A binder for this site on a putative metal-dependent protease of the PAD1/JAB1 superfamily, from Acidilobus, has to cover two kinds of surface at once. Exposed aliphatic side chains and tryptophans favor a nonpolar partner, while the histidine, asparagine and glutamates beside them need hydrogen bonds or access to water. The starting design is a helical minibinder of 94 residues. All structures here are computed, and whether a change helps or harms binding is a prediction that no measurement has checked.

Target sequence, possibly one domain of the protein: MKACEPLRLSRSLLEALSREASASGHEVVGFLLGVGCRALVVFPMENVASSSVEFLANPLDVVAAHNLAEALGLELIALYHSHPFGPAAPSSKDVEGMKWWPMTWLIVSAQGARAWRLAEGKAVEVPIELVA

Starting design: MKDEIYEELEDALDEDYSPKEKVEVAKSALREIFELYAELKGMGKEQKKRELEKAERYGEKFERKLESSDNAKERAIEFIESLMGLLMELVASV

The predicted pose of the binder on its target:
Amino acid sequence: MKACEPLRLSRSLLEALSREASASGHEVVGFLLGVGCRALVVFPMENVASSSVEFLANPLDVVAAHNLAEALGLELIALYHSHPFGPAAPSSKDVEGMKWWPMTWLIVSAQGARAWRLAEGKAVEVPIELVA
Amino acid sequence: MKDEIYEELEDALDEDYSPKEKVEVAKSALREIFELYAELKGMGKEQKKRELEKAERYGEKFERKLESSDNAKERAIEFIESLMGLLMELVASV
């Protein structure tokens, strides 16, 4: 997987992500599908984690995301999840997960969204570029 | 056991594997990953059977779409990497 930098997405896509996150009392998770580093489609996935402070995507949803990407001629360009009660910054568990999902991560909080990638074992912020 | 699945997926990332060979390894790994998932969720026998059949259909659908893809190699690599991520997340959840 290749980490997008910058992550390019529309205001309407960010608003959709914020609505999904605020409608849930626990972490949401999904993929952003797009071309290059421009996100075009939000693909929500079921969070099947046993704890409200972590996420684990339903494996069938991950495979379905790949199938949809192929059907639309898109790529999986970012993983997103929410922090309903925390900052838009990766937890220690998020940093561990980024080792296994080495792509751009978009973290959505009540205060906004911030993007991150793993560099030399540490989370490094990725610029978000608002596009039309 | 879980290490073996991960190693098979990692080996399939090698440039010597064709896109078709990569997807064959991925489909096999998907079945094993799903077995682990089903165990963690405590699925009953009938539910597990239905969901495993769904996982197999999804893998076959991906394989068919890949056969006509201009980017088959890259798409297969991305699929394998997703399965490696899934496996590690599931292992960490035990």
């Amino acid at each position: 997987m290749k980490a997008c930098e910058p992550l390019r997405l529309s205001r309407s896509l960010l608003e959709a992500l914020s609505r999904e996150a605020s409608a849930s009392g626990h972490e949401v998770v999904g993929f952003l599908l797009g071309v290059g580093c421009r996100a075009l489609v939000v693909f929500p996935m079921e969070n099947v984690a046993s704890s409200s402070v972590e996420f684990l995507a339903n494996p069938l949803d991950v495979v379905a995301a790949h199938n949809l990407a192929e059907a639309l001629g898109l790529e999986l360009i970012a993983l997103y999840h929410s922090h309903p009660f925390g900052p838009a910054a990766p937890s220690s568990k998020d940093v561990e997960g980024m080792k296994w999902w080495p792509m751009t991560w978009l973290i959505v909080s009540a205060q906004g969204a911030r993007a991150w990638r793993l560099a030399e074992g540490k989370a490094v912020e990725v610029p978000i570029e608002l596009v039309a | 056991m879980k290490d073996e699945i991960y190693e098979e997926l990692e080996d399939a990332l090698d440039e010597d594997y064709s896109p078709k060979e990569k997807v064959e390894v991925a489909k096999s790994a998907l079945r094993e990953i799903f077995e682990l998932y089903a165990e963690l969720k405590g699925m009953g026998k009938e539910q597990k059977k239905r969901e495993l059949e769904k996982a197999e259909r999804y893998g076959e659908k991906f394989e068919r779409k890949l056969e006509s893809s201009d980017n088959a190699k890259e798409r297969a690599i991305e699929f394998i990497e997703s399965l490696m991520g899934l496996l590690m997340e599931l292992v960490a959840s035990v």

The binder's second and third helices cover the target's Pro59, Leu60 and Val63, and the third continues past its Asn67 and Glu70. The fourth runs across the target's His66 to Trp100 and Trp101. Every substitution is in the binder, and each round is made from, and compared with, the best design so far.

Round 1, Leu66→Ile/Ser69→Ile/Glu81→Phe, ranks far lower. Binder Leu66, in the third helix, and Ser69, in the following loop, only graze the target's Glu70, whereas Glu81 in the fourth helix hydrogen-bonds to the backbone of the target's Met1. A phenyl ring cannot make that bond, but the variant has no reliable placement on the target, so the cause remains open.

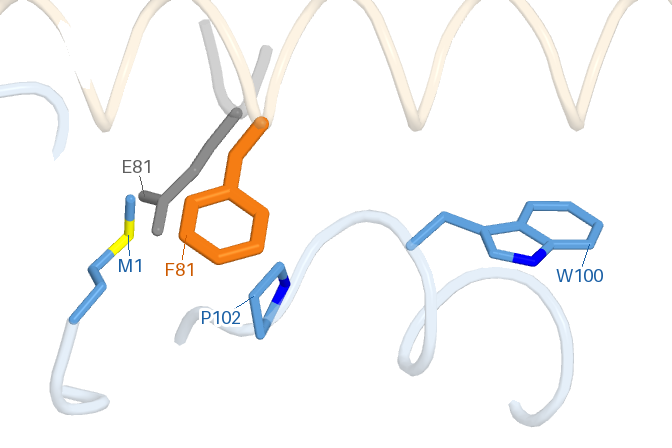
Glu81→Phe near the target's Met1, Trp100 and Pro102, with the old side chain gray, the new one orange and target residues blue. Each close-up shows one of several predicted models, with close polar atoms joined by dashes; the text counts only contacts that most of the models share.

In round 2, Tyr37→Leu/Tyr58→Leu/Ser69→Asn is predicted to diminish binding greatly. Leucine at 37, in the second helix, still meets the target's Val48 and Pro59. At 58, in the third, it keeps the target's Val63 and a backbone hydrogen bond to Asn67 but leaves Leu60 and Ala64. Binder Asn69 gains a hydrogen bond to the target's Glu70, while Arg75 loses its salt bridge to that residue, and binder Glu89 and Ala92 come away from the target's Trp100. These scattered losses may outweigh the gains.

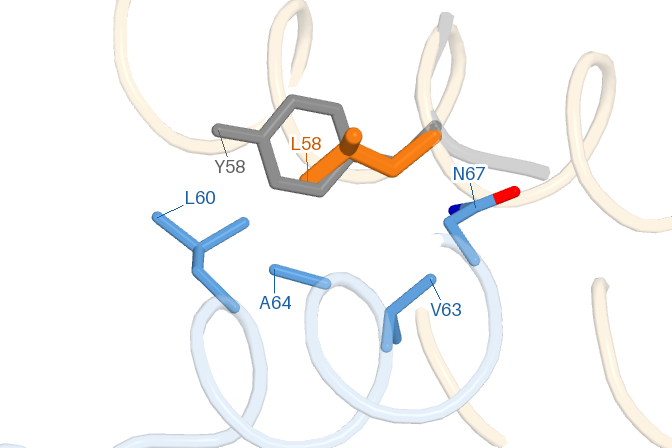
Tyr58→Leu with the target's Leu60, Val63, Ala64 and Asn67.

Tyr37→Val/Phe62→Asn/Gly85→Asn, in round 3, is computed to be strongly unfavorable. It removes the rings that cover the target's Val48 and Pro59 (from position 37) and His66 (from 62), and adds a polar side chain where binder Gly85 skims the target's tryptophans. Lost nonpolar cover and crowding are both plausible, though the modelled complex is too uncertain to distinguish them.

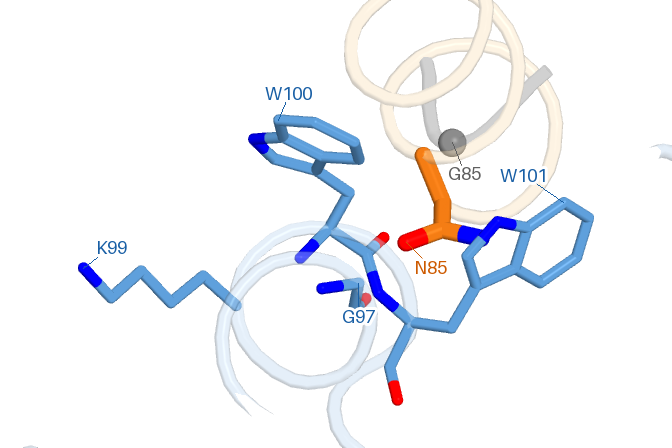
Gly85→Asn, overlaid on the earlier design's pose, near the target's Gly97, Trp100 and Trp101.

Round 4 brings Phe62→His/Lys65→Ile/Phe79→Leu and ranks much lower. Binder His62 hydrogen-bonds to the target's Asn67 but gives up the phenylalanine's contact with His66. Ile65 lies against the target's Asn67 and Glu70 without the lysine's complementary charge. Leu79, in the fourth helix, retains the target's His66 but no longer reaches Val63, which binder Tyr58 also loses. Thinner coverage of this central pair probably costs more than new contacts along the second helix return.

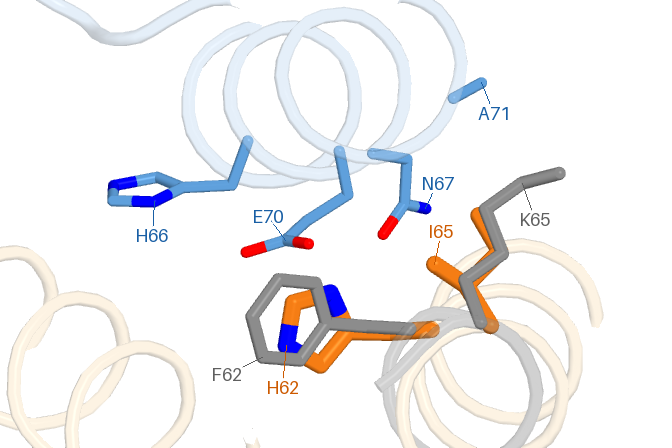
Phe62→His/Lys65→Ile beside the target's His66, Asn67, Glu70 and Ala71.

For round 5, Lys41→Leu/Leu66→Phe/Ala92→Lys, the prediction is a large drop in binding. Binder Lys41, in the second helix, and Leu66 are marginal neighbors of the target's Val48 and Glu70, respectively, and Ala92 rests on its Trp100. The variant cannot be placed with confidence, and these modest original contacts do not explain why.

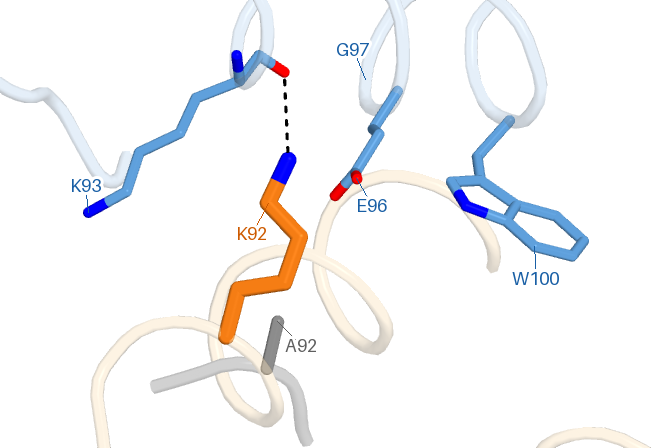
Ala92→Lys near the target's Lys93, Glu96, Gly97 and Trp100.

Round 6, Lys41→Gln/Phe79→Trp/Ser82→Asn, also ranks far lower. Binder Phe79 sits on the target's Val63 and His66, and Ser82, a turn later, hydrogen-bonds to that histidine while touching Trp101. Enlarging both may overfill a close-fitting patch, although no dependable model of the complex emerges to show it.

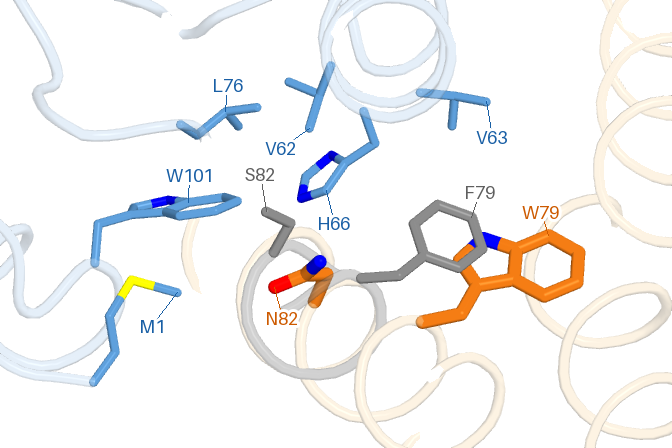
Phe79→Trp/Ser82→Asn among the target's Val62, Val63, His66 and Trp101.

In round 7, Glu51→Asn/Met88→Leu/Ala92→Glu is computed to be highly unfavorable, with the binder's position left uncertain. Binder Glu51, in the third helix, only brushes the target's Leu60, but Met88 and Ala92 both lie against its Trp100. A branched leucine may follow the indole less well than flexible methionine, and glutamate brings charge to a nonpolar contact.

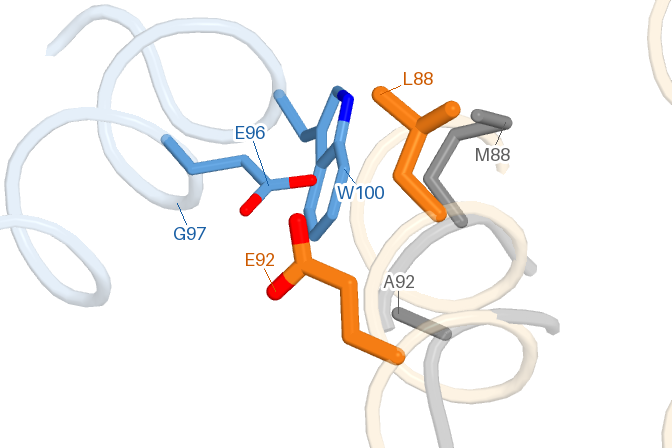
Met88→Leu/Ala92→Glu, overlaid on the earlier design's pose, beside the target's Glu96, Gly97 and Trp100.

Tyr58→Glu/Arg75→Glu/Phe79→Val ranks lower in round 8. Binder Glu58 adds a hydrogen bond to the target's Asn67 but abandons Leu60 and Val63, and the small Val79 also falls short of Val63. Binder Arg75 had formed salt bridges with the target's Glu70 and Glu75; its replacement puts a negative charge near Glu70. Repulsion and lost hydrophobic contact are both likely contributors.

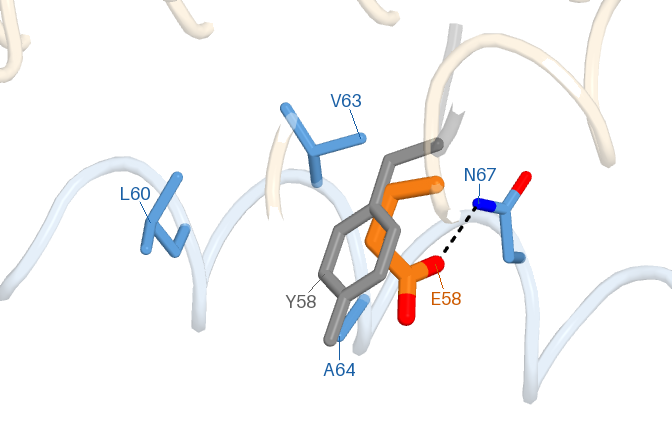
Tyr58→Glu with the target's Leu60, Val63, Ala64 and Asn67.

Round 9, Lys54→Gly/Phe79→Tyr/Leu86→Ser, is predicted to diminish binding sharply and yields no trustworthy complex. Glycine removes the side chain that lay on the target's Leu60 and can weaken the third helix, while tyrosine adds a hydroxyl near the target's Val63 and His66. Binder Leu86 had spanned the target's Pro59, Val62 and Trp101, a nonpolar patch that serine seems poorly suited to fill.

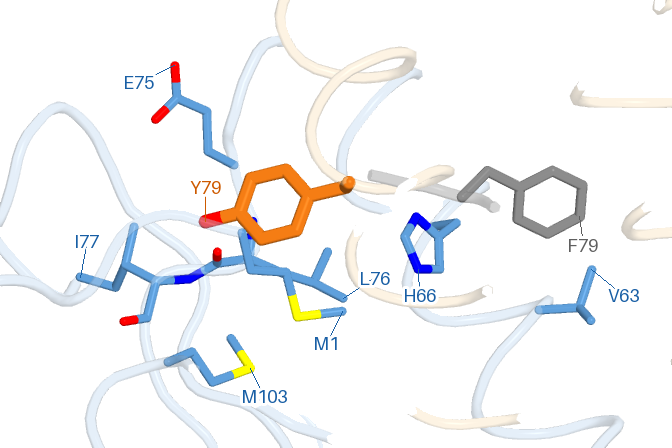
Phe79→Tyr, overlaid on the earlier design's pose, near the target's Val63, His66, Glu75 and Leu76.

With Lys61→Glu/Arg75→Lys/Glu78→Asn, round 10 ranks lower. Binder Glu61 meets the target's Asn67 as the lysine did. Lys75 keeps the salt bridge to the target's Glu70 but not the one to its Glu75. Asn78 removes a negative charge from near that same Glu75, yet makes only faint contact with the target's Met1 and His66, and binder Ala92 slips off Trp100. Relieving the apparent repulsion is not enough in this combination.

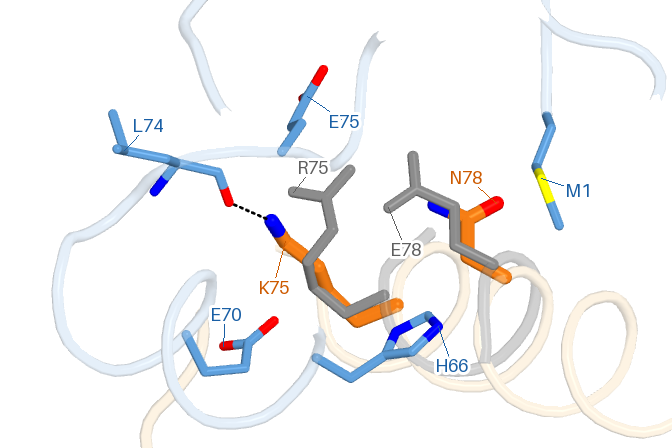
Arg75→Lys/Glu78→Asn near the target's Met1, His66, Glu70 and Glu75.

Round 11, Tyr37→Phe/Gly59→Met/Glu78→Asn, is computed to be very unfavorable. Binder Phe37 retains the target's Val48 and Pro59 and adds Asn58. Met59 makes scarcely more contact with the target's Val63 than glycine did, and Asn78 remains peripheral. Binder Glu89 and Ala92 lose the target's Trp100, but there are gains elsewhere, and the contacts do not account for so large a fall.

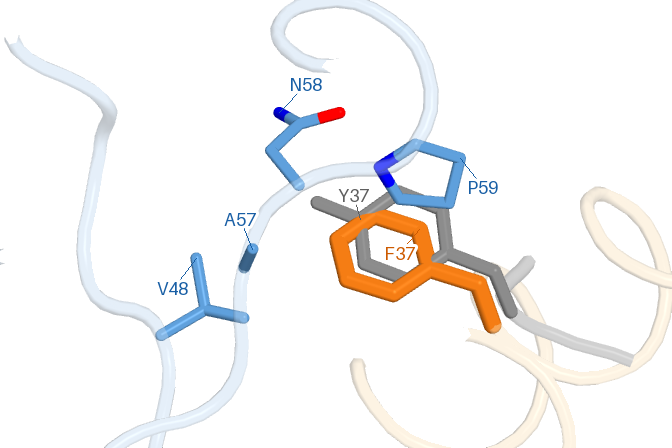
Tyr37→Phe beside the target's Val48, Ala57, Asn58 and Pro59.

In round 12, Lys41→Leu/Glu51→Trp/Glu89→Ala ranks far lower, and no convincing binding arrangement is found. The first two substitutions put hydrophobic groups at the margins, near the target's Val48 and Leu60. The third shortens a side chain that lay along both the target's Trp100 and Trp101, which could leave those rings less well covered.

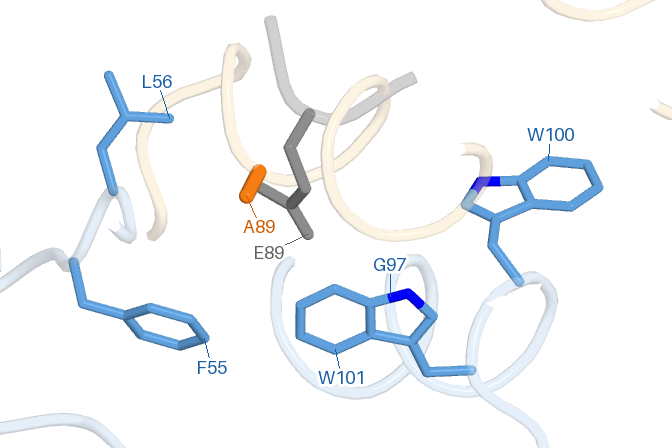
Glu89→Ala near the target's Leu56, Trp100 and Trp101.

Round 13, Lys61→Glu/Arg75→Lys/Glu81→Gln, is predicted to boost binding. Binder Glu61 stays against the target's Asn67. Lys75 trades the arginine's salt bridges for close contact with the target's Glu70 and a hydrogen bond to the backbone of Leu74, and binder Leu66 now settles against Glu70 too. Gln81 preserves the hydrogen bond to the target's Met1 backbone while shedding a charge, which may suit this acidic neighborhood.

Round 10 shared the first two substitutions, so the difference lies in taking Gln81, keeping Glu78, or both. All three substitutions are carried forward in the new best design so far.

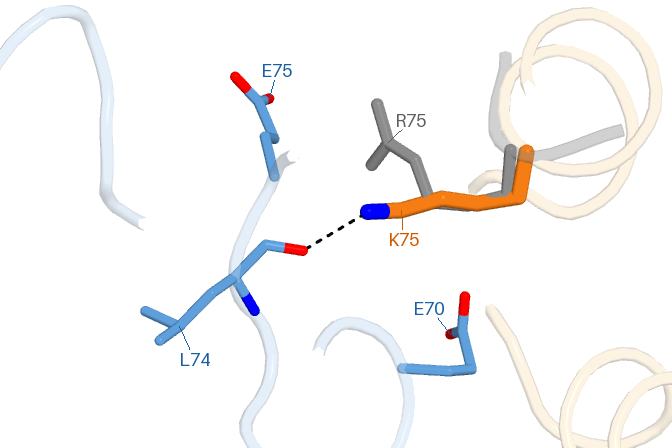
Arg75→Lys with the target's Glu70, Leu74 and Glu75.

Tyr37→Asn/Glu51→Tyr/Glu89→Lys, in round 14, ranks much lower. In the best design so far, binder Tyr37 covers the target's Val48, Asn58 and Pro59, Glu51 touches its Leu60, and Glu89 hydrogen-bonds to its Trp101. Asparagine offers little nonpolar surface, and lysine cannot accept a hydrogen bond from an indole. Either could matter, but the variant's placement is too doubtful to tell.

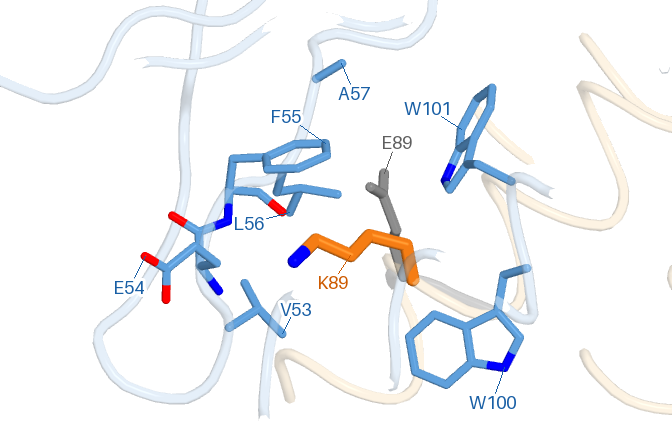
Glu89→Lys, overlaid on the earlier design's pose, near the target's Glu54, Leu56, Trp100 and Trp101.

Round 15, Tyr58→Val/Phe62→Arg/Lys65→Asn, is computed to be severely unfavorable, without a credible model of the complex. These successive turns of the third helix had covered the target from Leu60 through His66 and Asn67 to Glu70 and Ala71. Shortening two side chains and charging the middle one probably disrupts that strip, and valine and asparagine are also weak helix formers.

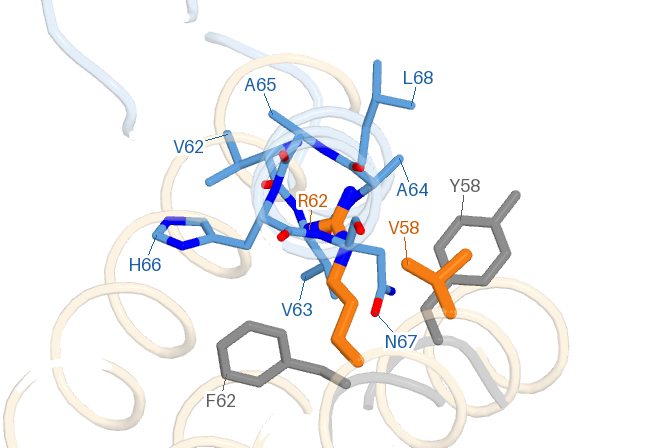
Tyr58→Val/Phe62→Arg, overlaid on the earlier design's pose, along the target's Val63, Ala64, His66 and Asn67.

In round 16, Phe34→Ile/Lys41→Met/Tyr58→Leu ranks higher. Binder Ile34, in the second helix, reaches the target's Pro59 as well as Leu60, where phenylalanine met only Leu60. Met41 gives up the lysine's salt bridge to the target's Glu46 and just grazes Val48. Leu58 loses the target's Ala64 but holds Leu60, Val63 and the backbone hydrogen bond to Asn67.

The two aliphatic side chains may fit around the target's Leu60 better than two rings did. The same Leu58 missed Leu60 in round 2, so its value appears to depend on context, and no single substitution can be credited. All three are kept in the new best design so far.

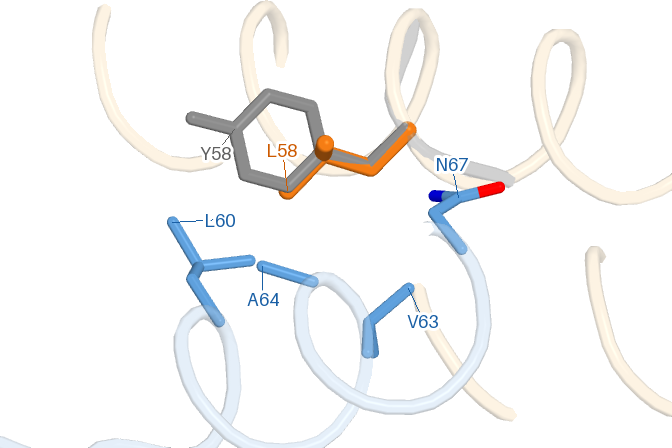
Tyr58→Leu beside the target's Leu60, Val63, Ala64 and Asn67.

Round 17, Glu78→Asn/Phe79→Leu/Glu89→Asn, is predicted to diminish binding. Binder position 78 stays marginal, and Leu79 again retains the target's His66 while losing Val63. The shorter Asn89 meets the target's Leu56 instead of hydrogen-bonding to Trp101, and binder Lys75 loses its bond to the Leu74 backbone. The fourth helix seems to be loosened at several points.

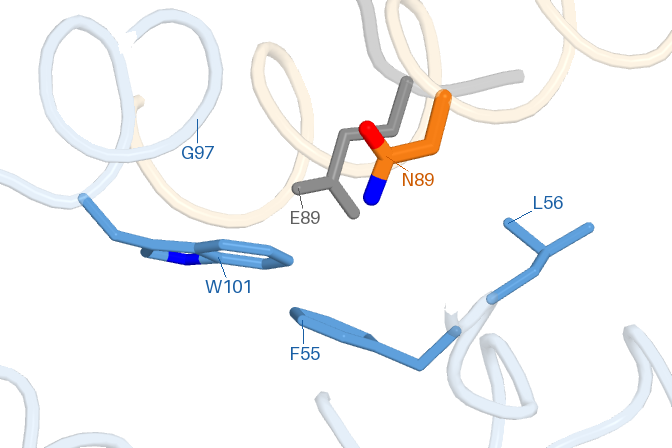
Glu89→Asn near the target's Phe55, Leu56, Gly97 and Trp101.

The best design overall is that of round 16, carrying Phe34→Ile/Lys41→Met/Tyr58→Leu/Lys61→Glu/Arg75→Lys/Glu81→Gln. It ranks far higher than the start, and its interface is predicted with confidence.

Final design: MKDEIYEELEDALDEDYSPKEKVEVAKSALREIIELYAELMGMGKEQKKRELEKAERLGEEFERKLESSDNAKEKAIEFIQSLMGLLMELVASV

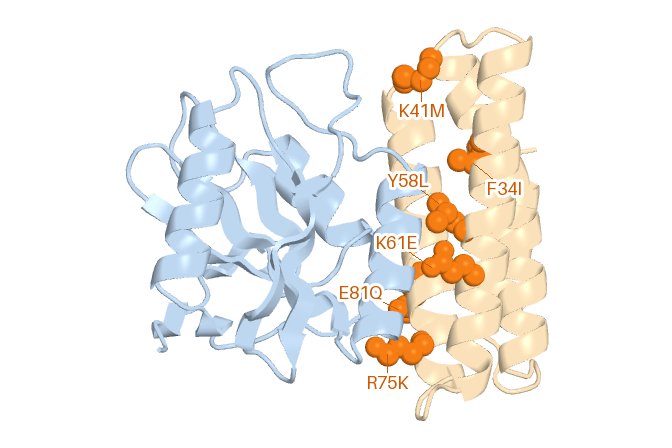
The whole final complex, with the target pale blue, the binder pale orange and the side chains that differ from the start as orange spheres.

The predictions favor continuous nonpolar cover over the target's Pro59, Leu60, Val62 and Val63, supplied by binder Leu30, Ile33, Ile34, Tyr37, Leu58 and Leu86. They favor phenylalanines at binder positions 62 and 79 against the target's His66, with the latter also reaching Val63, and a small hydrogen-bonding serine at 82. Binder Met88 covers the target's Trp100, and a glutamate at 89 is long enough to lie against Trp101 and hydrogen-bond to it.

At the polar edge, they favor a positive side chain at binder position 75, where the final lysine forms a salt bridge with the target's Glu70 and a hydrogen bond to the Leu74 backbone. Binder Gln81 offers a neutral partner for the target's Met1 backbone.

Because substitutions always came in groups, the cautions are provisional. The predictions argue against negative charge at binder position 75, smaller or bulkier replacements for Phe79, and trading nonpolar cover for an extra hydrogen bond to the target's Asn67. Every variant that replaces binder Tyr37, Phe62, Glu78 or Glu89 ranks lower, so those are also best retained as a starting point.